Client: The target is phage tail assembly chaperone G from Clostridium cadaveris.

Target sequence: MKITINNKEYKSVKMTRKYYKIYMEAFKQLENKEMYEDDDLDLMIKILVKLYDNNFTEDDINNELSVYEIVYNFMMLQENELLELNKKIEKAQKAFQKSKQ

Starting nanobody: QVKLEESGGGSVQTGGSLRLTCAASGRTLKFYNVGWFRQAPGKEREFVSGINIEGRPTGYADSVKGRFTISRDNAKNTVDLQMNSLKPEDTAIYYCAAALLGADIRNPADVDYWGQGTQVTVSS

Computed backbone of the complex, before any changes:
């Protein structure tokens, strides 16, 4: 997954089981909320810094991203893994079909 | 940034008690699992005790079980280690550690922040 901060692009870490556990424990703290409070945004920011291997800081996010961008990038960490899996499945299916020609 | 400061260290005789406090400044510990590590001269840093974000102890080293009690107070932004029945083998520098929720506080590589350490000396 990629995030742009101050015109620089960063790539997220591989979502290993270790990082997935960190993300999902944070997601559980945020479940069933109708409105995100300041502490909820603080948690999302901490997760973003961690899952981008500390290549930017909390201050970078606080100064450069909108609240919407913070929430969007946090939520998309999970969705990106599903999208990448689907791309790999489609590639394998296409290669299999070619081998039968 | 989270800055961790340990206090409550010092010298005590065998059988004595000390209470260590880890205080965070600037930022809340609310989303951090917190632990205590210690390092005796000539030895590697070892896990002593941990506590999760919900205030439940996550473990104690076998050598301190039954003698040490970890607790946290999010309103004060502190984590305490009550150390009773102290032995000379407990002599070490004690370090506070914080790891983001979901990370393994027992593993030093997963710790996000370390305190500066506080000396505990237990004399015979």
């Amino acid at each position: 997954m990629k995030i742009t901060i101050n015109n620089k692009e960063y790539k997220s870490v591989k979502m290993t089981r270790k990082y997935y556990k960190i993300y999902m424990e944070a997601f559980k703290q945020l479940e069933n909320k109708e409105m995100y409070e300041d502490d909820d945004l603080d948690l999302m920011i901490k997760i973003l810094v961690k899952l981008y291997d500390n290549n930017f800081t909390e201050d970078d996010i606080n100064n450069e991203l909108s609240v919407y961008e913070i929430v969007y990038n946090f939520m998309m960490l999970q969705e990106n893994e599903l999208l990448e899996l689907n791309k790999k499945i489609e590639k394998a299916q296409k290669a299999f079909q070619k081998s039968k020609q | 940034q989270v800055k961790l400061e340990e206090s409550g260290g010092g010298s005590v005789q065998t059988g004595g008690s000390l209470r260590l406090t880890c205080a965070a400044s600037g930022r809340t510990l609310k989303f951090y699992n917190v632990g205590w590590f210690r390092q005796a001269p000539g030895k590697e840093r070892e896990f002593v005790s941990g506590i999760n974000i919900e205030g439940r102890p996550t473990g104690y080293a076998d050598s301190v079980k039954g003698r040490f009690t970890i607790s946290r107070d999010n309103a004060k932004n502190t984590v305490d280690l009550q150390m009773n029945s102290l032995k000379p083998e407990d002599t070490a520098i004690y370090y506070c550690a914080a790891a983001l929720l979901g990370a393994d506080i027992r593993n030093p590589a997963d710790v996000d922040y370390w305190g500066q350490g506080t000396q505990v000396t237990v004399s015979s």

Consultant: Every structure and binding outcome here comes from computation, with no experimental measurement behind it.

Client: What does I53V in the binder's CDR2 do?

Consultant: It ranks worse, so the starting design remains the template, the best design so far. Isoleucine and the shorter valine both just graze target Q29, so the contacts don't explain the drop.

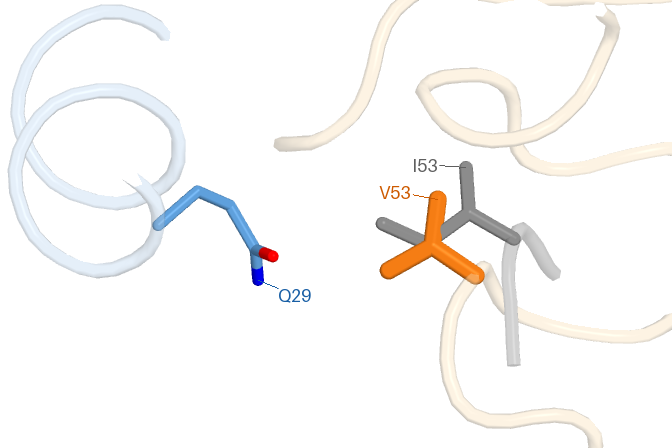
I53V beside target Q29, with the old side chain gray, the new one orange and target residues blue. Dashes in these pictures mark polar contacts in a single prediction; the discussion ignores those that don't recur across predictions.

Client: What about I53V together with L101I in CDR3?

Consultant: This mutant comes out ahead in the prediction, and both changes enter the template. Binder residue 101 keeps target E25 and A26 but trades L43 for Q29. Binder R27 also settles against target D42, and binder F31 against target Q29. Since I53V alone ranks worse, L101I probably supplies the gain, perhaps because branching nearer the backbone suits this helical surface.

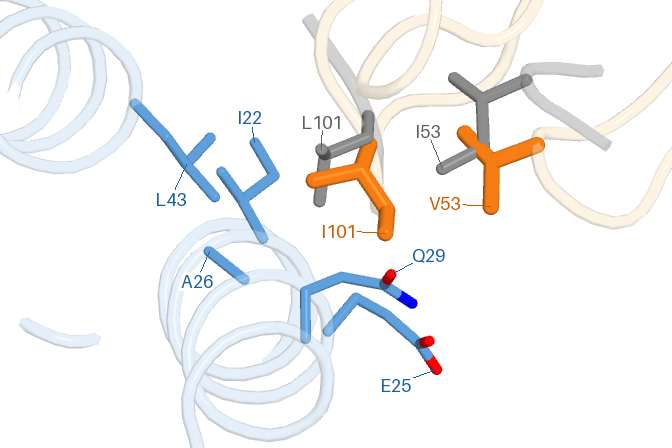
L101I and I53V with target I22, E25, A26, Q29 and L43.

Client: And Y32S in CDR1 with L100Y in CDR3?

Consultant: The pair is far less likely to bind, by the model. In the template, binder Y32 rests on target K46, and binder L100 on target K46, I47 and K50. The mutant cannot be placed reliably, and either the lost ring or the added bulk could be responsible.

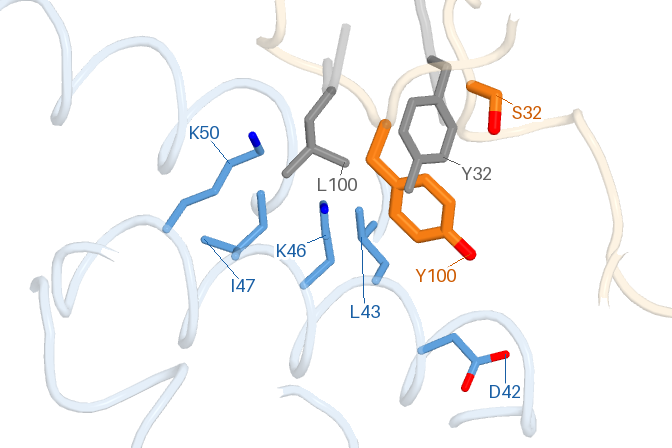
Y32S and L100Y with target L43, K46, I47 and K50.

Client: How do K30R and F31L in CDR1 fare?

Consultant: They fall far behind in the prediction. Arginine forms a salt bridge with target D39, which lysine only brushes. But where phenylalanine spans target Q29, D39 and L43, leucine reaches only L43, and binder R27 stops nestling against target D42. Losing the broad ring may outweigh the new charge pair, though the changes aren't separated.

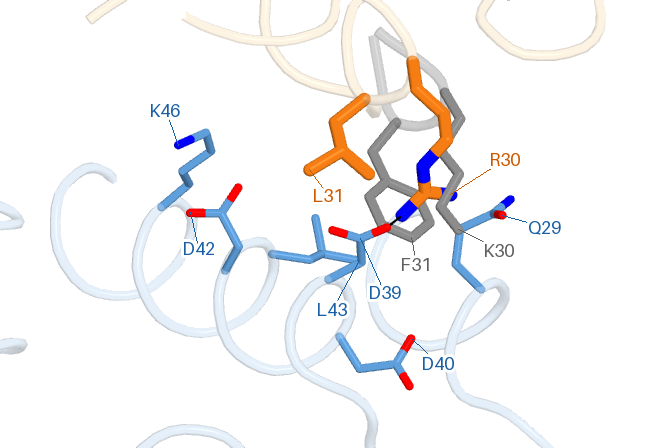
K30R and F31L with target Q29, D39, D42 and L43.

Client: What happens with R27Y, also in CDR1?

Consultant: It ranks better and joins the template. Arginine's salt bridges to target D38 and D42 give way to a tyrosine lying against D39, D42 and K46 and hydrogen bonding to the backbone of D39 and L43. Binder Y32 loses its packing against target K46. A neutral ring may suit this spot better than a flexible, charged side chain.

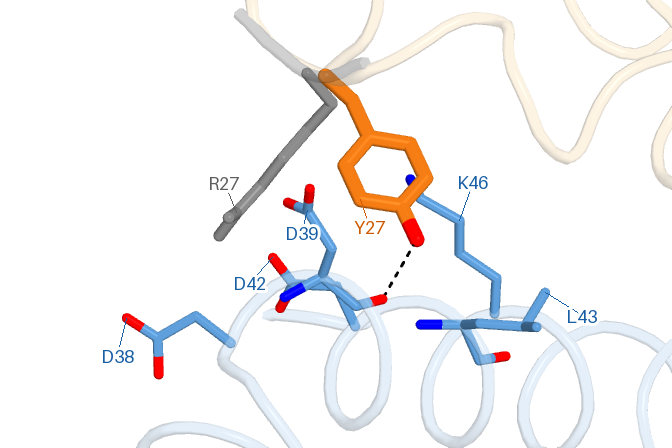
R27Y with target D38, D39, D42, L43 and K46.

Client: And A103F in CDR3?

Consultant: By the model, this mutant is more likely to bind, and it becomes the template. Alanine meets only target I22, while phenylalanine also reaches K50. Binder K30 closes onto target D39, although binder L100 lets go of target K50 and binder D110 loses its salt bridge to target K18. The extra nonpolar coverage plausibly repays those losses.

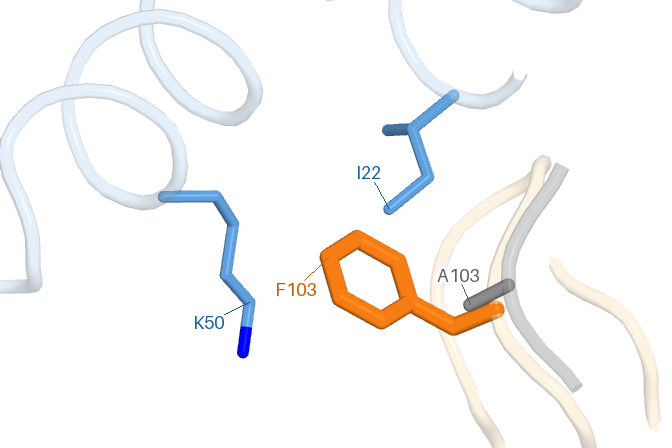
A103F with target I22 and K50.

Client: What does I101E do?

Consultant: It ranks far worse. Isoleucine sits against target E25, A26 and Q29, whereas the glutamate mutant has no dependable placement. A negative charge beside target E25 is probably repelled, and costly to bury.

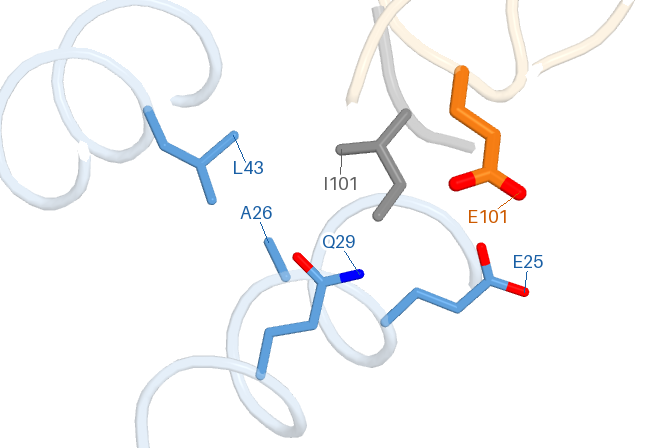
I101E with target E25, A26, Q29 and L43.

Client: How about Y27W?

Consultant: The prediction comes out about level, so the template keeps tyrosine. Tryptophan makes no lasting contact, giving up the backbone hydrogen bond to target D39 and the packing against D39, D42 and K46. Binder T28 also leaves target D39. The contacts don't explain the tie, which suggests that tyrosine's particular interactions are dispensable.

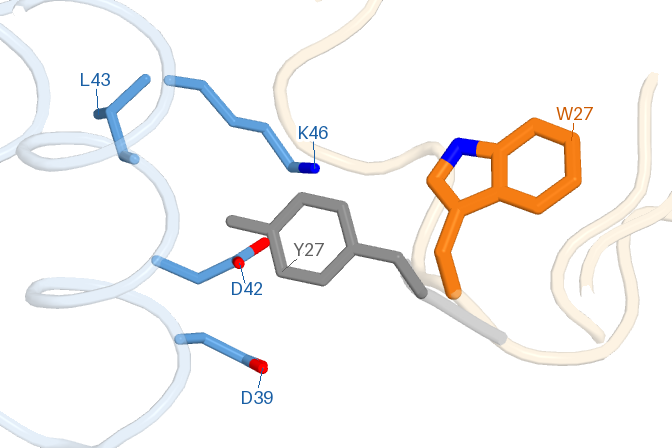
Y27W with target D39, D42, L43 and K46.

Client: What of F31L with Y113F in CDR3?

Consultant: That mutant comes out far behind in the prediction. Leucine again holds target L43 but loses Q29 and D39, while binder residue 113 loses a faint touch on target K46. Binder Y27 and T28 come away from target D39, the tyrosine hydrogen bonding to target D42 instead. F31L is the likelier cause, but it isn't isolated.

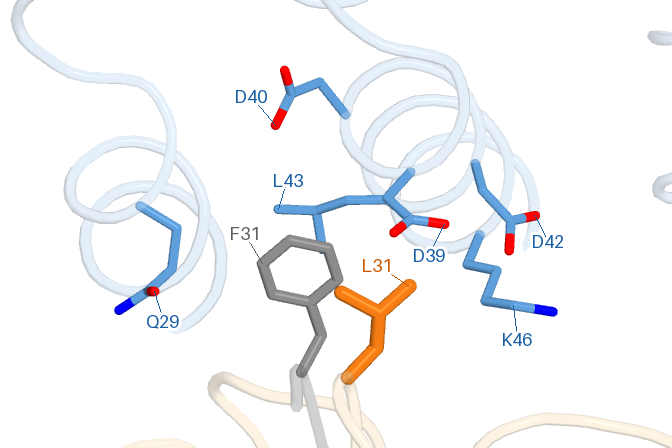
F31L with target Q29, D39, D42 and L43.

Client: And L100E with I101P?

Consultant: Binding is far less likely, by the model. The template's leucine covers target K46 and I47, and its isoleucine covers target E25, A26 and Q29. The mutant finds no trustworthy arrangement. Glutamate may resist burial, proline may distort the loop, or both.

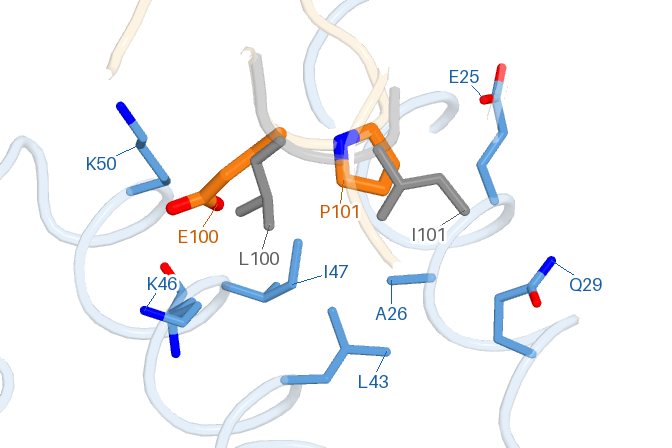
L100E and I101P laid onto the template's pose, with target E25, A26, Q29, K46 and I47.

Client: How does Y32R with L100V compare?

Consultant: It ranks far worse, with no reliable pose to inspect. Binder Y32 only skims target K46, but arginine there could repel that lysine. Valine may also be too short to reach target K46 and I47 as leucine does.

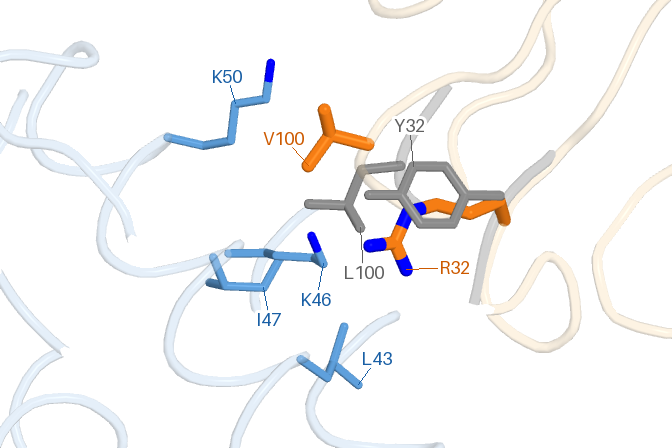
Y32R and L100V laid onto the template's pose, with target L43, K46, I47 and K50.

Client: What about Y27I with L100F?

Consultant: The prediction puts it far behind and cannot settle on a pose. The changes replace both the tyrosine on target D39, D42 and K46 and the leucine on target K46 and I47. Both new residues are hydrophobic, so shape may be the problem, at either position.

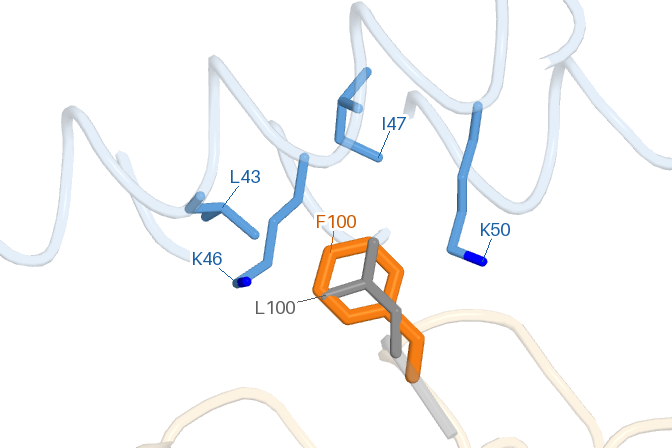
L100F with target L43, K46, I47 and K50.

Client: And F31I alone?

Consultant: It is less likely to bind, by the model. Isoleucine meets target K46 instead of Q29, D39 and L43. Binder Y27 and T28 leave target D39, and the tyrosine's hydrogen bond moves to target D42. This single change suggests that the flat ring fits in a way a smaller, branched side chain cannot.

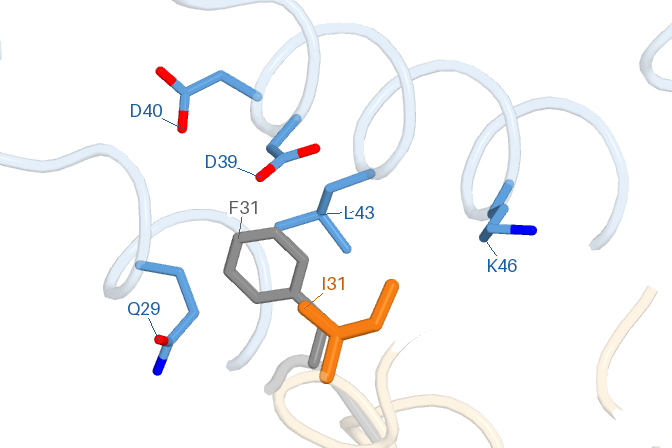
F31I with target Q29, D39, L43 and K46.

Client: What does G102Y in CDR3 do?

Consultant: This one ranks far worse. Glycine's backbone hydrogen bond to target E25 is replaced by tyrosine packing against I22, E25 and A26, and the binder shifts. Binder Y27, F31 and F103 gain contacts with target D42, K46 and Y19 respectively, but binder Y27 and T28 lose target D39. Glycine probably allows a close approach that a bulky side chain blocks.

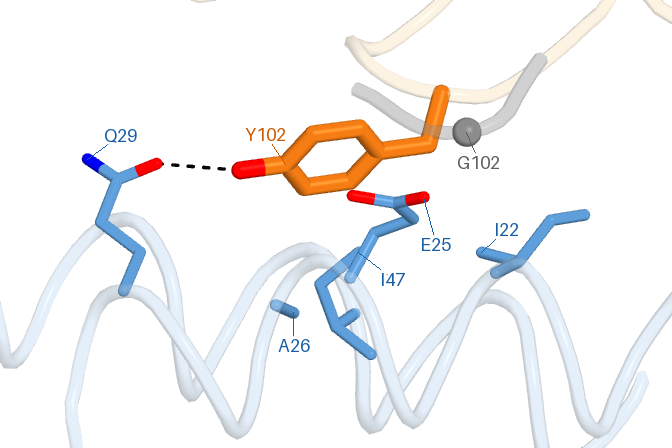
G102Y with target I22, E25, A26, Q29 and I47.

Client: How about E54D in CDR2?

Consultant: It ranks about the same, and the template stands. Neither acid makes sustained contact with the target, so shortening the side chain presumably matters little.

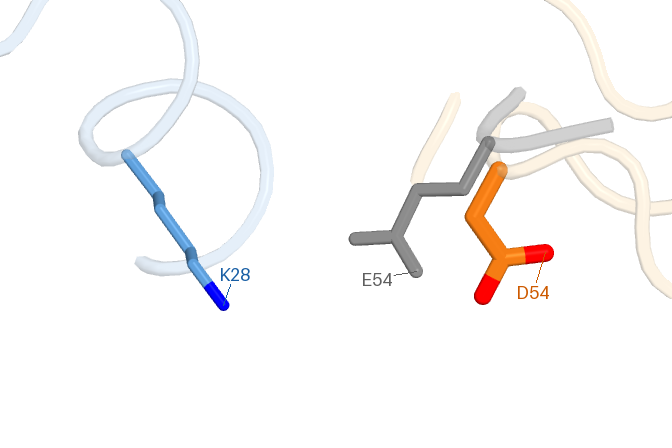
E54D with target K28.

Client: And L100F with F103Y?

Consultant: Together they come out far behind in the prediction. Binder F100 adds target L43 and K50 to leucine's K46 and I47, and binder Y103 keeps target I22 and K50. However, binder Y27 and T28 lose target D39. The larger residue 100 may push CDR1 aside, or the new hydroxyl may be poorly accommodated. More contact at one position need not improve the whole interface.

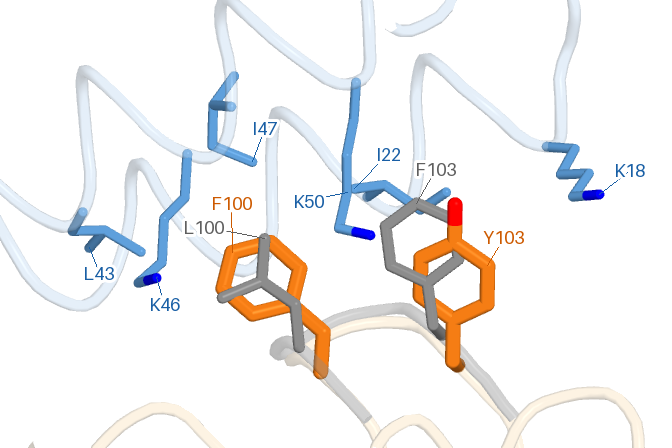
L100F and F103Y with target I22, L43, K46, I47 and K50.

Client: What happens with D112N in CDR3?

Consultant: By the model, it is far less likely to bind. Aspartate forms a salt bridge with target K50, which asparagine hardly reaches, and binder T28 loses target D39. The two side chains are nearly the same size, so the charge appears to be what counts.

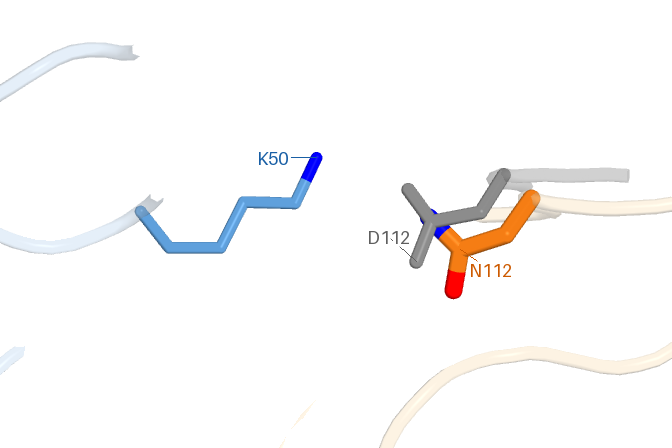
D112N with target K50.

Client: And F103L?

Consultant: It ranks worse. Leucine retains target I22 but misses K50, just as alanine does. The ring seems to supply the reach needed to span both.

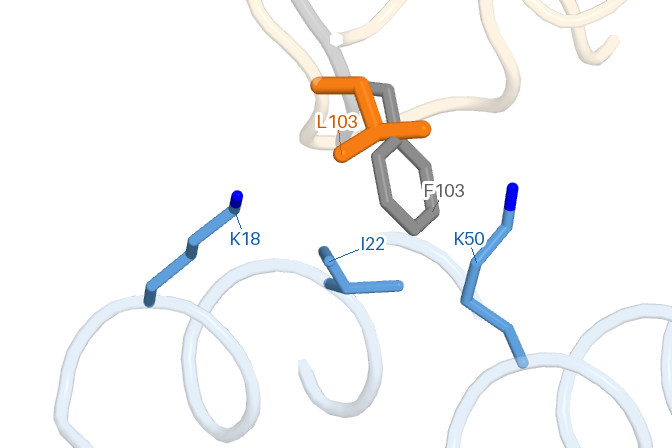
F103L with target K18, I22 and K50.

Client: Which design is best overall?

Consultant: The template carrying R27Y, I53V, L101I and A103F. It ranks far better than the start, and its predicted interface is moderately confident.

Final sequence: QVKLEESGGGSVQTGGSLRLTCAASGYTLKFYNVGWFRQAPGKEREFVSGINVEGRPTGYADSVKGRFTISRDNAKNTVDLQMNSLKPEDTAIYYCAAALIGFDIRNPADVDYWGQGTQVTVSS

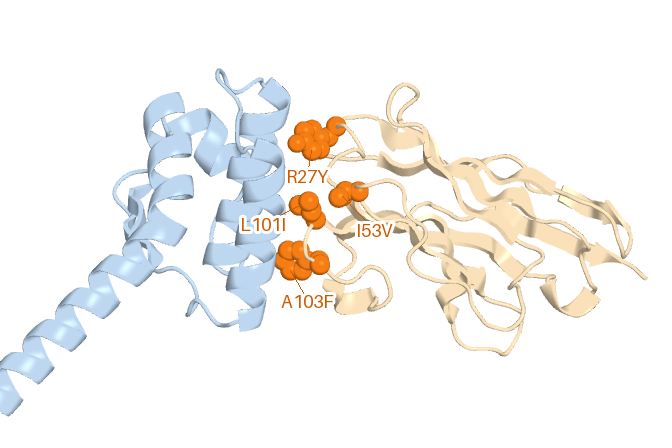
The final complex, with the target pale blue, the binder pale orange and side chains that differ from the start as orange spheres.

Client: What does this target want from a binder?

Consultant: The predictions favor closely fitted nonpolar side chains against its helices, supported by complementary charges. In the binder's CDR3, that means isoleucine at 101 against target E25, A26 and Q29, glycine at 102 for the backbone bond to target E25, phenylalanine at 103 across target I22 and K50, and aspartate at 112 paired with target K50. Leucine at 100, on target K46 and I47, looks worth keeping, though it is never changed alone.

In CDR1, they favor phenylalanine at 31 across target Q29, D39 and L43, and an aromatic residue at 27, where tyrosine and tryptophan rank alike. Binder T28 and K30 also meet target D39, the lysine through a salt bridge. CDR2 positions 53 and 54 offer little direct contact.

The predictions argue against an acid at binder position 101, bulk at 102, losing the charge at 112, and replacing the rings at 31 or 103 with smaller aliphatic side chains.